Designing a nanobody against an archease domain protein

The target is an archease domain-containing protein from Methanoregulaceae, possibly one domain of a longer chain. The site is a helical face flanked by strands.

Target sequence: MGFTELSHTADVKIQVSAPTLNALFSDAFEALMQVMYGKDRRGGTRREFTLHADNNESLLVDFLSEVLFISEVDGLVFSRADITICREELHAVLDGEPFDPSRHAGGTEVKGISYSGLSISHDTNGYMLDILLDV

Starting nanobody: QVQLVESGGGLVQPGGSLRLSCAASGIIFSTSGAGWYRQAPGKQRELVARSLPSGFLEYADSVKGRFTISRDNDKSTVYLQMNSLKPEDTAVYYCNIGEINRDGYGYSASWGQGTQVTVSS

The two are predicted to dock like this:
């Protein structure tokens, strides 16, 4: 698990490090779900999509925004994302379950994913992400 | 505030066609998710067809090949073309249009009041 919540403000800043771009996106997904719904999330219901963006930062924001939209509209809480990224095209298979107040109500409403302060960097040690969740 | 104007429901014979429309105002439609859900008596509401914010299209297995979702960003309108209608398609159809804001505004969406589609001889 490669994320840390850094400060308590009106927003949540998340830092992620991972050895691959796929793992970076998967850890960002996990961070979003944990902030919103906590750690007790289960499978059973599948959702799937493909998207494209001109760069990795836009691809990540679009991916997380898609997850947020589906979660909110369908009342689903996701436990797993199987992600494949090639040339800024992303395919995702999400697995989750209906929202359960007894397990998922303790989290934070996420209002959006901000481009402000967002960066993905890559060096010989892997990928690093800074991203801001607007809560 | 978001306002929705739904049209196109009604009574049709098996094998017939209907086109549902849902026009939105008060939202940035081009980056919005837009879709159609239905609920038959005694059943849970289910997704019929949806254009995700990215433009990715989803269809329920039961309507693939028969229904087509489309959108006209200039008119802020989502459409559902329903062909080869079956009695099993009888339900109240609901429009959902919503936006996930990238710079500090979250999900902002409305559900339509619903329009009855009845497929009966």
């Amino acid at each position: 698990m490669g994320f840390t919540e850094l400060s308590h403000t009106a927003d949540v800043k998340i830092q992620v490090s991972a050895p691959t771009l796929n793992a970076l996106f998967s850890d960002a997904f996990e961070a979003l779900m944990q902030v919103m719904y906590g750690k007790d999330r289960r499978g059973g219901t599948r959702r799937e999509f493909t998207l494209h963006a001109d760069n990795n930062e836009s691809l990540l924001v679009d991916f997380l925004s898609e997850v947020l939209f589906i979660s909110e509209v369908d009342g689903l809480v996701f436990s797993r994302a199987d992600i494949t990224i090639c040339r800024e095209e992303l395919h995702a298979v999400l697995d989750g379950e209906p929202f359960d107040p007894s397990r998922h109500a303790g989290g934070t409403e996420v209002k959006g994913i901000s481009y402000s302060g967002l960066s993905i960097s890559h060096d010989t040690n892997g990928y690093m992400l800074d991203i801001l969740l607007d809560v | 505030q978001v306002q929705l104007v739904e049209s196109g429901g009604g009574l049709v014979q098996p094998g017939g066609s209907l086109r549902l429309s849902c026009a939105a105002s008060g939202i940035i439609f081009s980056t919005s998710g837009a879709g159609w859900y239905r609920q038959a008596p005694g059943k849970q509401r289910e997704l019929v067809a949806r254009s995700l914010p990215s433009g990715f299209l989803e269809y329920a297995d039961s309507v693939k090949g028969r229904f087509t979702i489309s959108r006209d960003n200039d008119k802020s309108t989502v459409y559902l073309q329903m062909n080869s209608l079956k009695p099993e398609d009888t339900a109240v159809y609901y429009c959902n249009i919503g936006e996930i804001n990238r710079d500090g505004y979250g999900y902002s969406a409305s559900w339509g009041q619903g329009t009855q589609v009845t497929v009966s001889s």

Every structure and binding effect here is inferred by computation, and none has been observed. Residues are numbered sequentially along each chain, without an antibody numbering scheme.

The target's helix carries D62, E66, L68, F69, I70, E72, V73 and D74, with strands around F49 and I113 nearby. The nanobody meets this surface mainly through its CDR2 and CDR3 loops. Each trial is compared with the best design so far.

1. Does G33A/P53F do anything to binding at all? Yes, it is predicted to strengthen it. In CDR1, G33 only grazes target F69, whereas alanine rests against it. In CDR2, P53 already meets that ring, but phenylalanine also lies against target E66 and makes a backbone hydrogen bond to it. Fuller coverage of the helix probably helps, though neither change is isolated. Both carry forward.

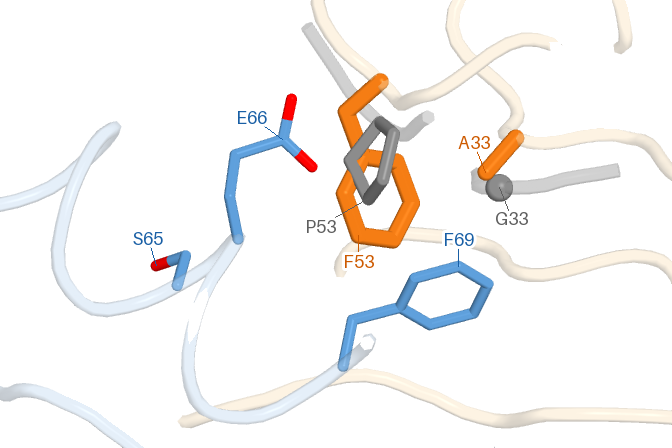
G33A/P53F beside target S65, E66 and F69, with old side chains gray, new ones orange and target residues blue. These views use one predicted model apiece and draw its polar contacts as dashes; the description keeps to bonds found in a majority of the models.

2. Up, down or flat: how does Y105E affect binding? Down, in the prediction. The CDR3 tyrosine lies against target S114 and D134. Glutamate gives up that packing and brings a negative charge near the aspartate, so repulsion is a likely cost. Y105 stays.

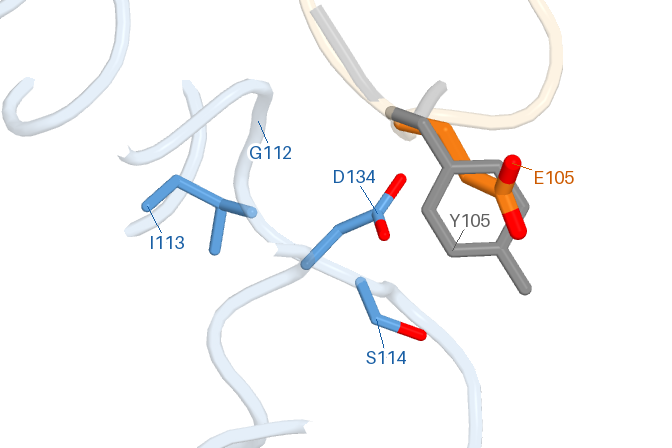
Y105E near target G112, I113, S114 and D134.

3. If R50I/I100T went into the binder, would the complex be more or less stable? Much less stable, as modelled, with no reliable placement for the binder. R50 in CDR2 forms a salt bridge with target D74, despite the like charge of target R47 nearby, and isoleucine cannot replace it. I100 in CDR3 has no consistent contact, making position 50 the likelier cause.

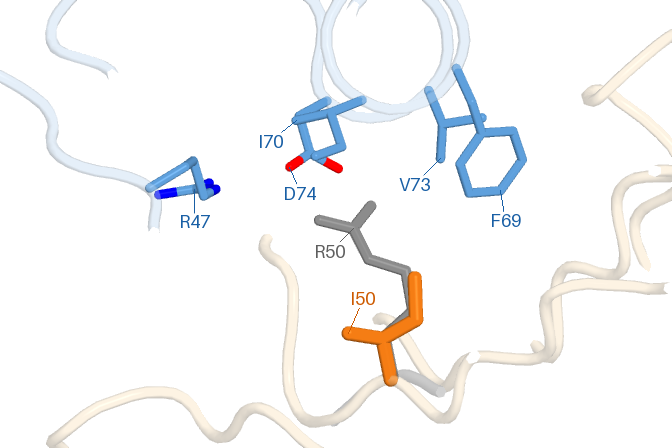
R50I, overlaid on the earlier pose, near target R47, F69, I70, V73 and D74.

4. Does S54W/Y107I make any difference to binding? Yes, it is predicted to weaken it greatly, leaving the binding mode uncertain. S54 in CDR2 hydrogen-bonds to target E66 and touches target L51, while Y107 in CDR3 covers target L68, F69 and E72. Tryptophan may crowd the serine's space, and isoleucine lacks a broad ring. Either could be responsible.

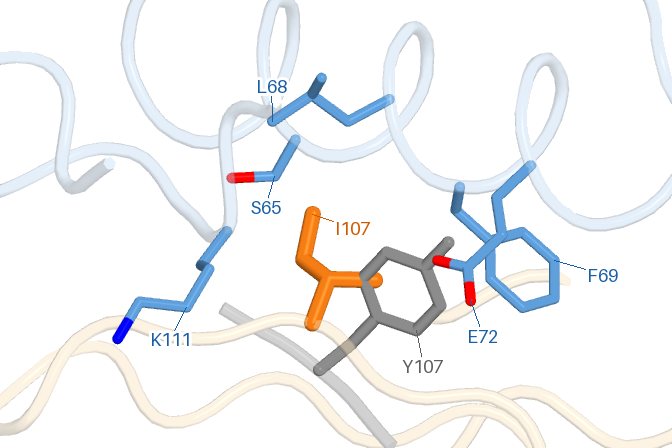
Y107I near target S65, L68, F69, E72 and K111.

5. Does F53I send binding up, down or nowhere? Far down, by prediction, and no convincing complex emerges. The binder's phenylalanine spans target E66 and F69. Isoleucine is hydrophobic too, but shorter and branched near the backbone, so shape appears to matter here as well as oiliness.

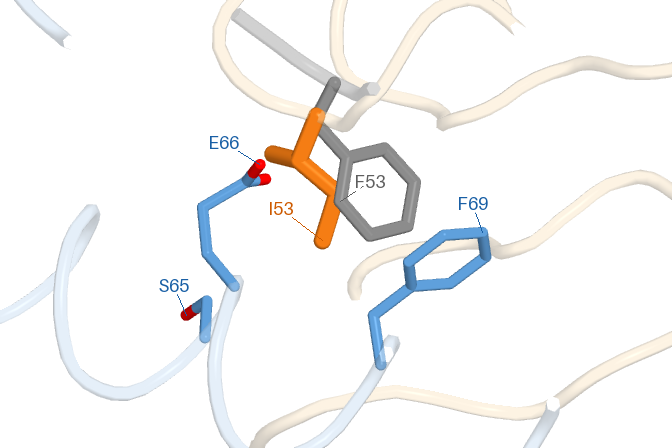
F53I near target S65, E66 and F69.

6. With F56L/Y105F, would the complex be more or less stable? It is expected to be far less stable, with no dependable arrangement. F56 in CDR2 lies along target strand residues E48, F49 and T50, and leucine offers less flat surface. Binder position 105 keeps its ring but loses a hydroxyl near target S114 and D134. The two effects cannot be separated.

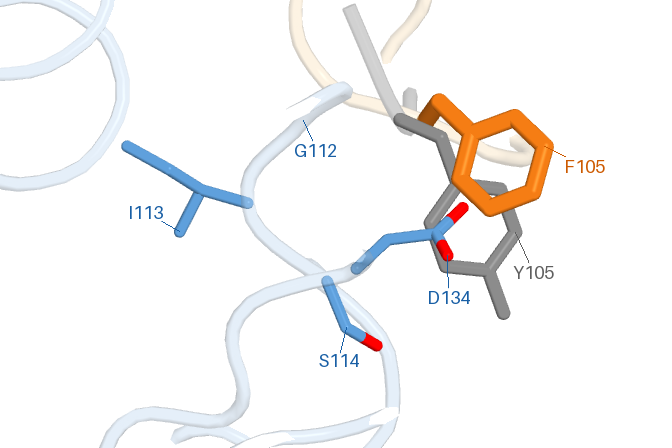
Y105F near target G112, I113, S114 and D134.

7. Does F53W/G104R affect binding at all? Yes, the model has it weaker. Tryptophan reaches target D62 and hydrogen-bonds to target E66, but leaves target F69, and binder S54 loses its hydrogen bonds to E66. In CDR3, G104 skims target I113, S114 and Y115, while arginine only brushes target D134. Binder R102 gains a salt bridge to target D62, which apparently does not repay the losses.

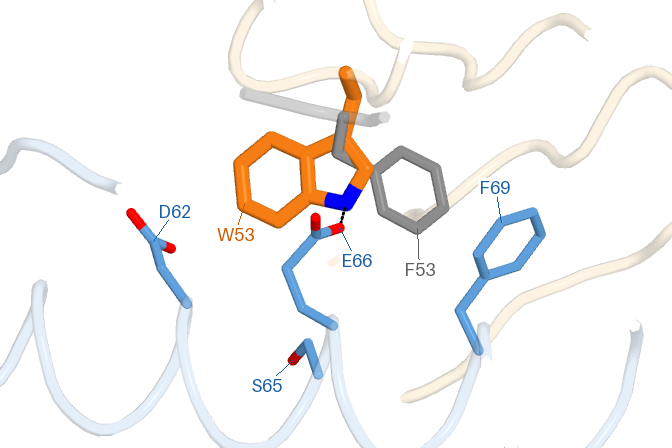
F53W near target D62, S65, E66 and F69.

8. Up, down or flat for F56Y/E58K? Steeply down, as computed, with the binder's position unresolved. Tyrosine adds a hydroxyl to the ring lying along the target's E48 to T50 strand. E58 in CDR2 lightly touches target R47 and E48, and lysine there could be repelled by the arginine. Both explanations remain possible.

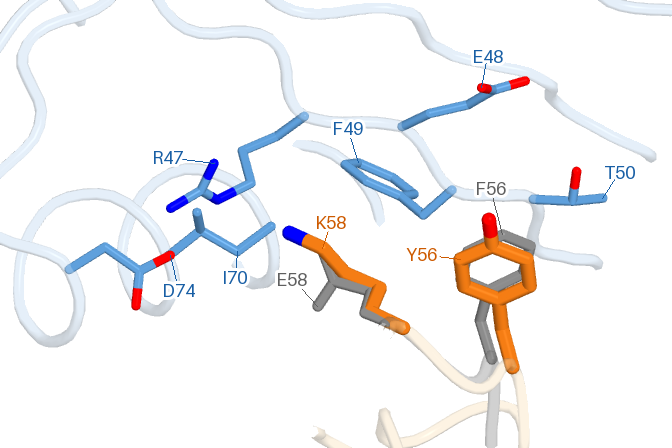
F56Y/E58K, overlaid on the earlier pose, near target R47, E48, F49, T50, I70 and D74.

9. Would F53P/F56Y make the complex more or less stable? Far less stable, the prediction says, without a trustworthy fit. Proline removes the ring covering target E66 and F69, although the starting design does dock with P53. That casts suspicion on the binder's F56Y, shared with trial 8, but it is not tested alone.

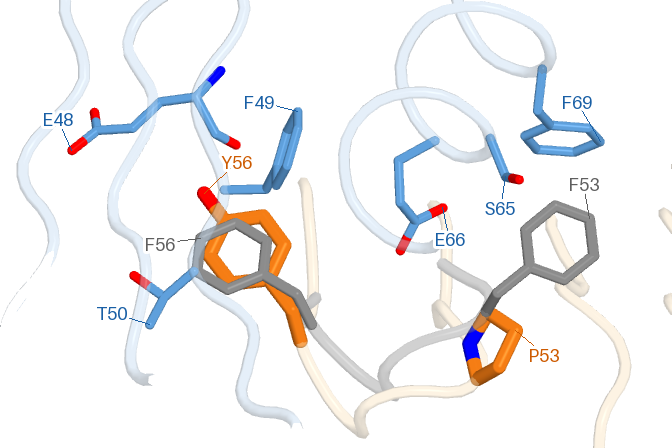
F53P/F56Y, overlaid on the earlier pose, near target E48, F49, T50, S65, E66 and F69.

10. Does A109L do anything to binding? Yes, it is predicted to weaken it severely, and no clear docking remains. This CDR3 alanine just reaches target V73. Leucine might crowd the interface or disturb its own loop, but so faint a contact does not explain the loss.

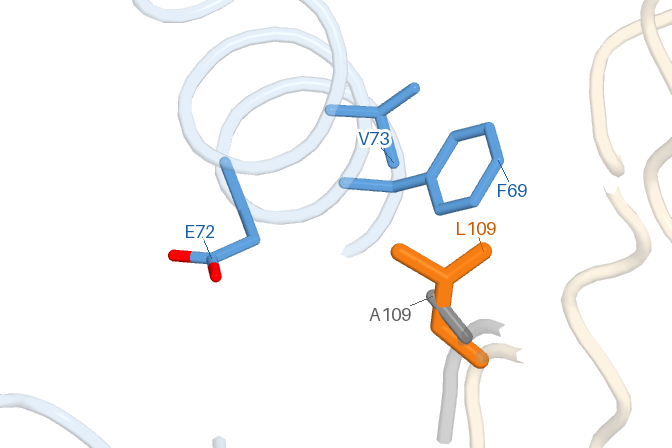
A109L, overlaid on the earlier pose, near target F69, E72 and V73.

11. With L52W/G104N, is binding up, down or flat? Sharply down in the model, which cannot place the binder with confidence. L52 in CDR2 nestles among target F49, E66, F69 and I70, where tryptophan may be too bulky. Binder G104 is peripheral, though asparagine could alter its loop, so the blame is uncertain.

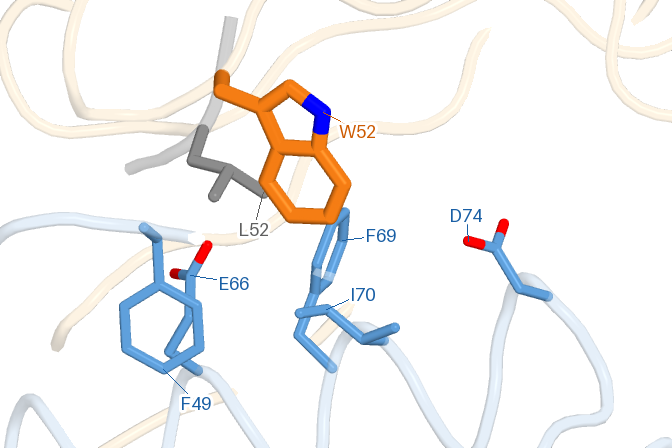
L52W near target F49, E66, F69, I70 and D74.

12. If Y107F went in, would the complex be more or less stable? More stable, by prediction. The binder's ring meets target L68, F69 and E72 both before and after, so the contacts do not explain the gain. Dropping a polar hydroxyl may suit this partly hydrophobic patch. F107 joins A33 and F53 in the best design so far.

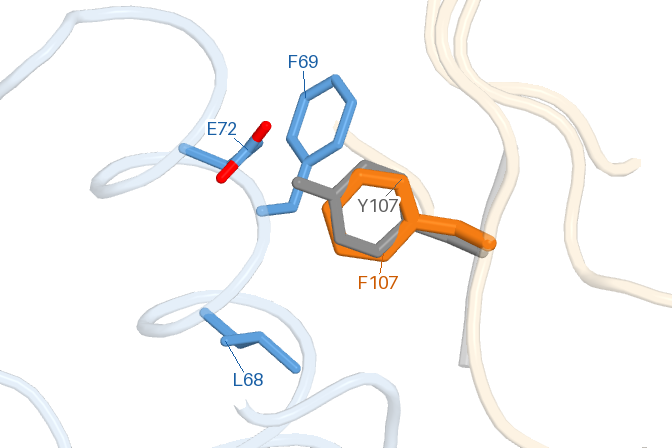
Y107F near target L68, F69 and E72.

13. Does R50Y have any effect on binding? Yes, a large predicted weakening, with no settled binding mode. Tyrosine can donate a hydrogen bond but has no positive charge to pair with target D74. Unlike trial 3, this isolates binder position 50 and suggests that the salt bridge matters.

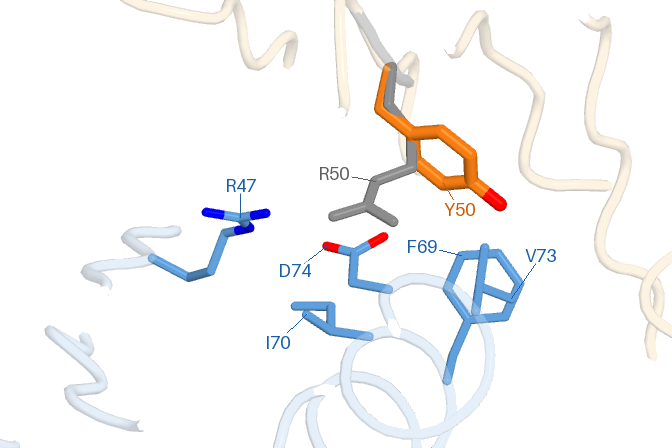
R50Y, overlaid on the earlier pose, near target R47, F69, I70, V73 and D74.

14. Up, down or flat: what does R50M do? Far down, as modelled, again without a credible complex. Methionine is long and flexible like the binder's arginine, but uncharged. All the replacements tried here remove the pairing with target D74, which seems to outweigh any relief from repulsion by target R47.

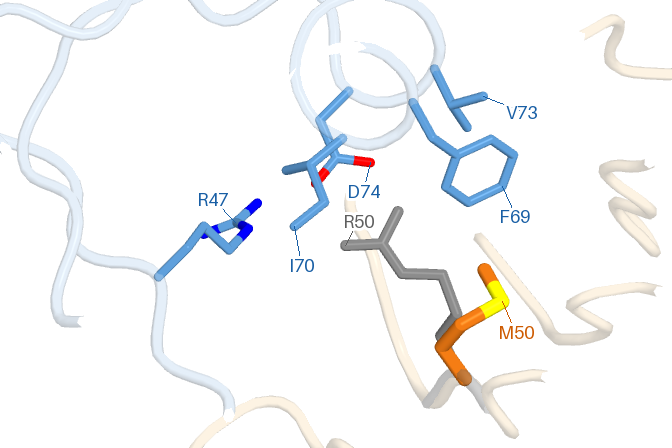
R50M, overlaid on the earlier pose, near target R47, F69, I70, V73 and D74.

15. Would F53D leave the complex more or less stable? Less stable, in the prediction. Aspartate abandons target F69 and sets a negative charge beside target E66. Binder S54 trades its hydrogen bonds to E66 for one to the backbone of target T50, and binder L52 slips off target I70. Charge repulsion and the missing ring probably both contribute.

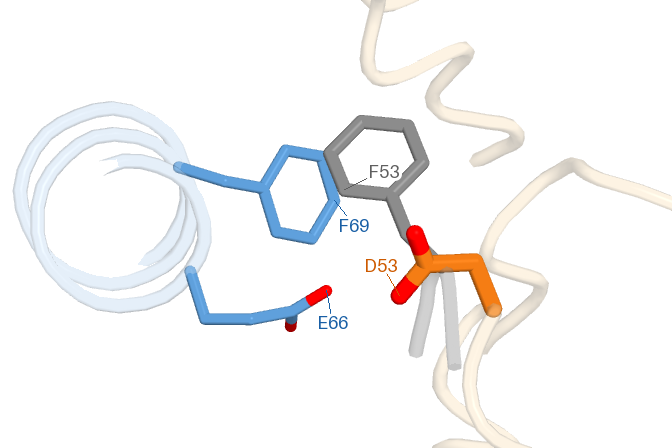
F53D near target E66 and F69.

16. Does N96L/Y105H alter binding at all? Yes, it is computed to strengthen it. N96 in CDR3 only skims target F69 and V73, whereas leucine settles against the valine, which framework Y37 stops touching. Histidine keeps target S114 but gives up the tyrosine's contacts with target G112, I113 and D134. The hydrophobic match at 96 is a plausible, unproven source of the gain. Both changes are kept.

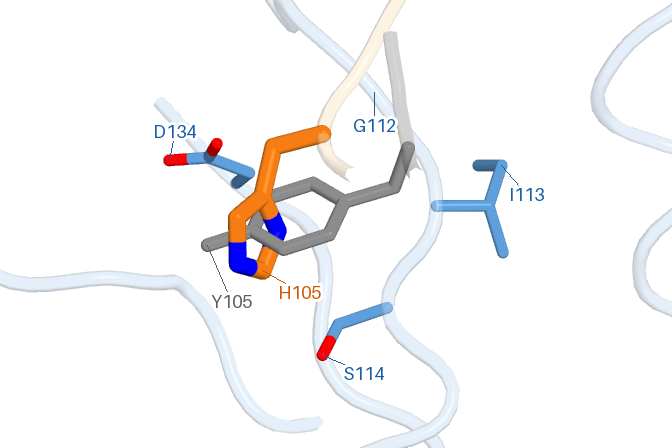
Y105H near target G112, I113, S114 and D134.

17. Up, down or flat: how does I100K/G104L affect binding? Up, by prediction. Neither original CDR3 residue holds a lasting contact. Lysine now brushes the oppositely charged target D62, and leucine rests against target D134. Binder R50 and L96 also come against target F69. Wider coverage may explain the gain, but neither change can claim it alone. Both are kept.

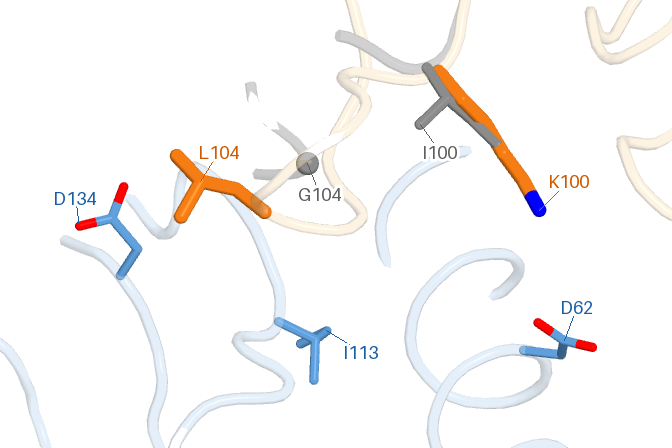
I100K/G104L near target D62, I113 and D134.

The best design overall combines G33A/P53F/N96L/I100K/G104L/Y105H/Y107F. It is predicted to bind far better than the starting nanobody, with a confidently modelled interface.

Final sequence: QVQLVESGGGLVQPGGSLRLSCAASGIIFSTSAAGWYRQAPGKQRELVARSLFSGFLEYADSVKGRFTISRDNDKSTVYLQMNSLKPEDTAVYYCLIGEKNRDLHGFSASWGQGTQVTVSS

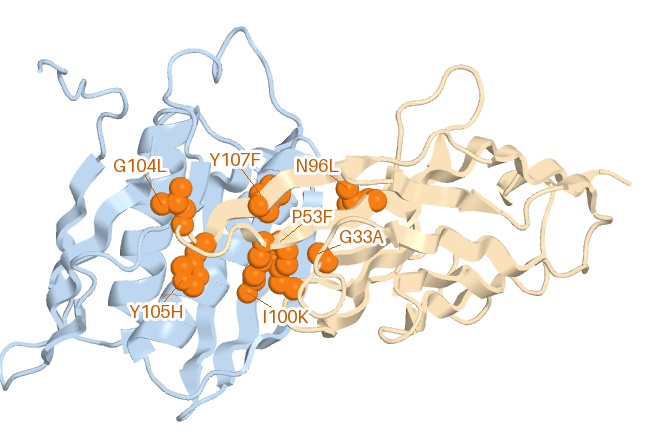
The whole final complex, with the target pale blue, the binder pale orange and side chains that differ from the start as orange spheres.

The predictions favor a binder that surrounds target F69 with well-fitting nonpolar side chains: alanine at 33, leucine at 52 and 96, and phenylalanine at 53 and 107. They also favor polar anchors on the helix, with binder R50 and Y37 meeting target D74, and binder S54 and the backbone of F53 meeting target E66. At the edges, binder F56 covers the strand around target F49, L104 meets target D134, and H105 ends up against target V61, I113 and Y115. Evidence for the arginine at 50 and the phenylalanines at 53 and 107 is firmest, because it includes single changes.

The predictions disfavor uncharged replacements for binder R50, acidic side chains at 53 or 105, isoleucine at 53 and leucine at 109. Tryptophan at 52, 53 or 54 and substitutes for F56 also look risky, although these appear only alongside other changes.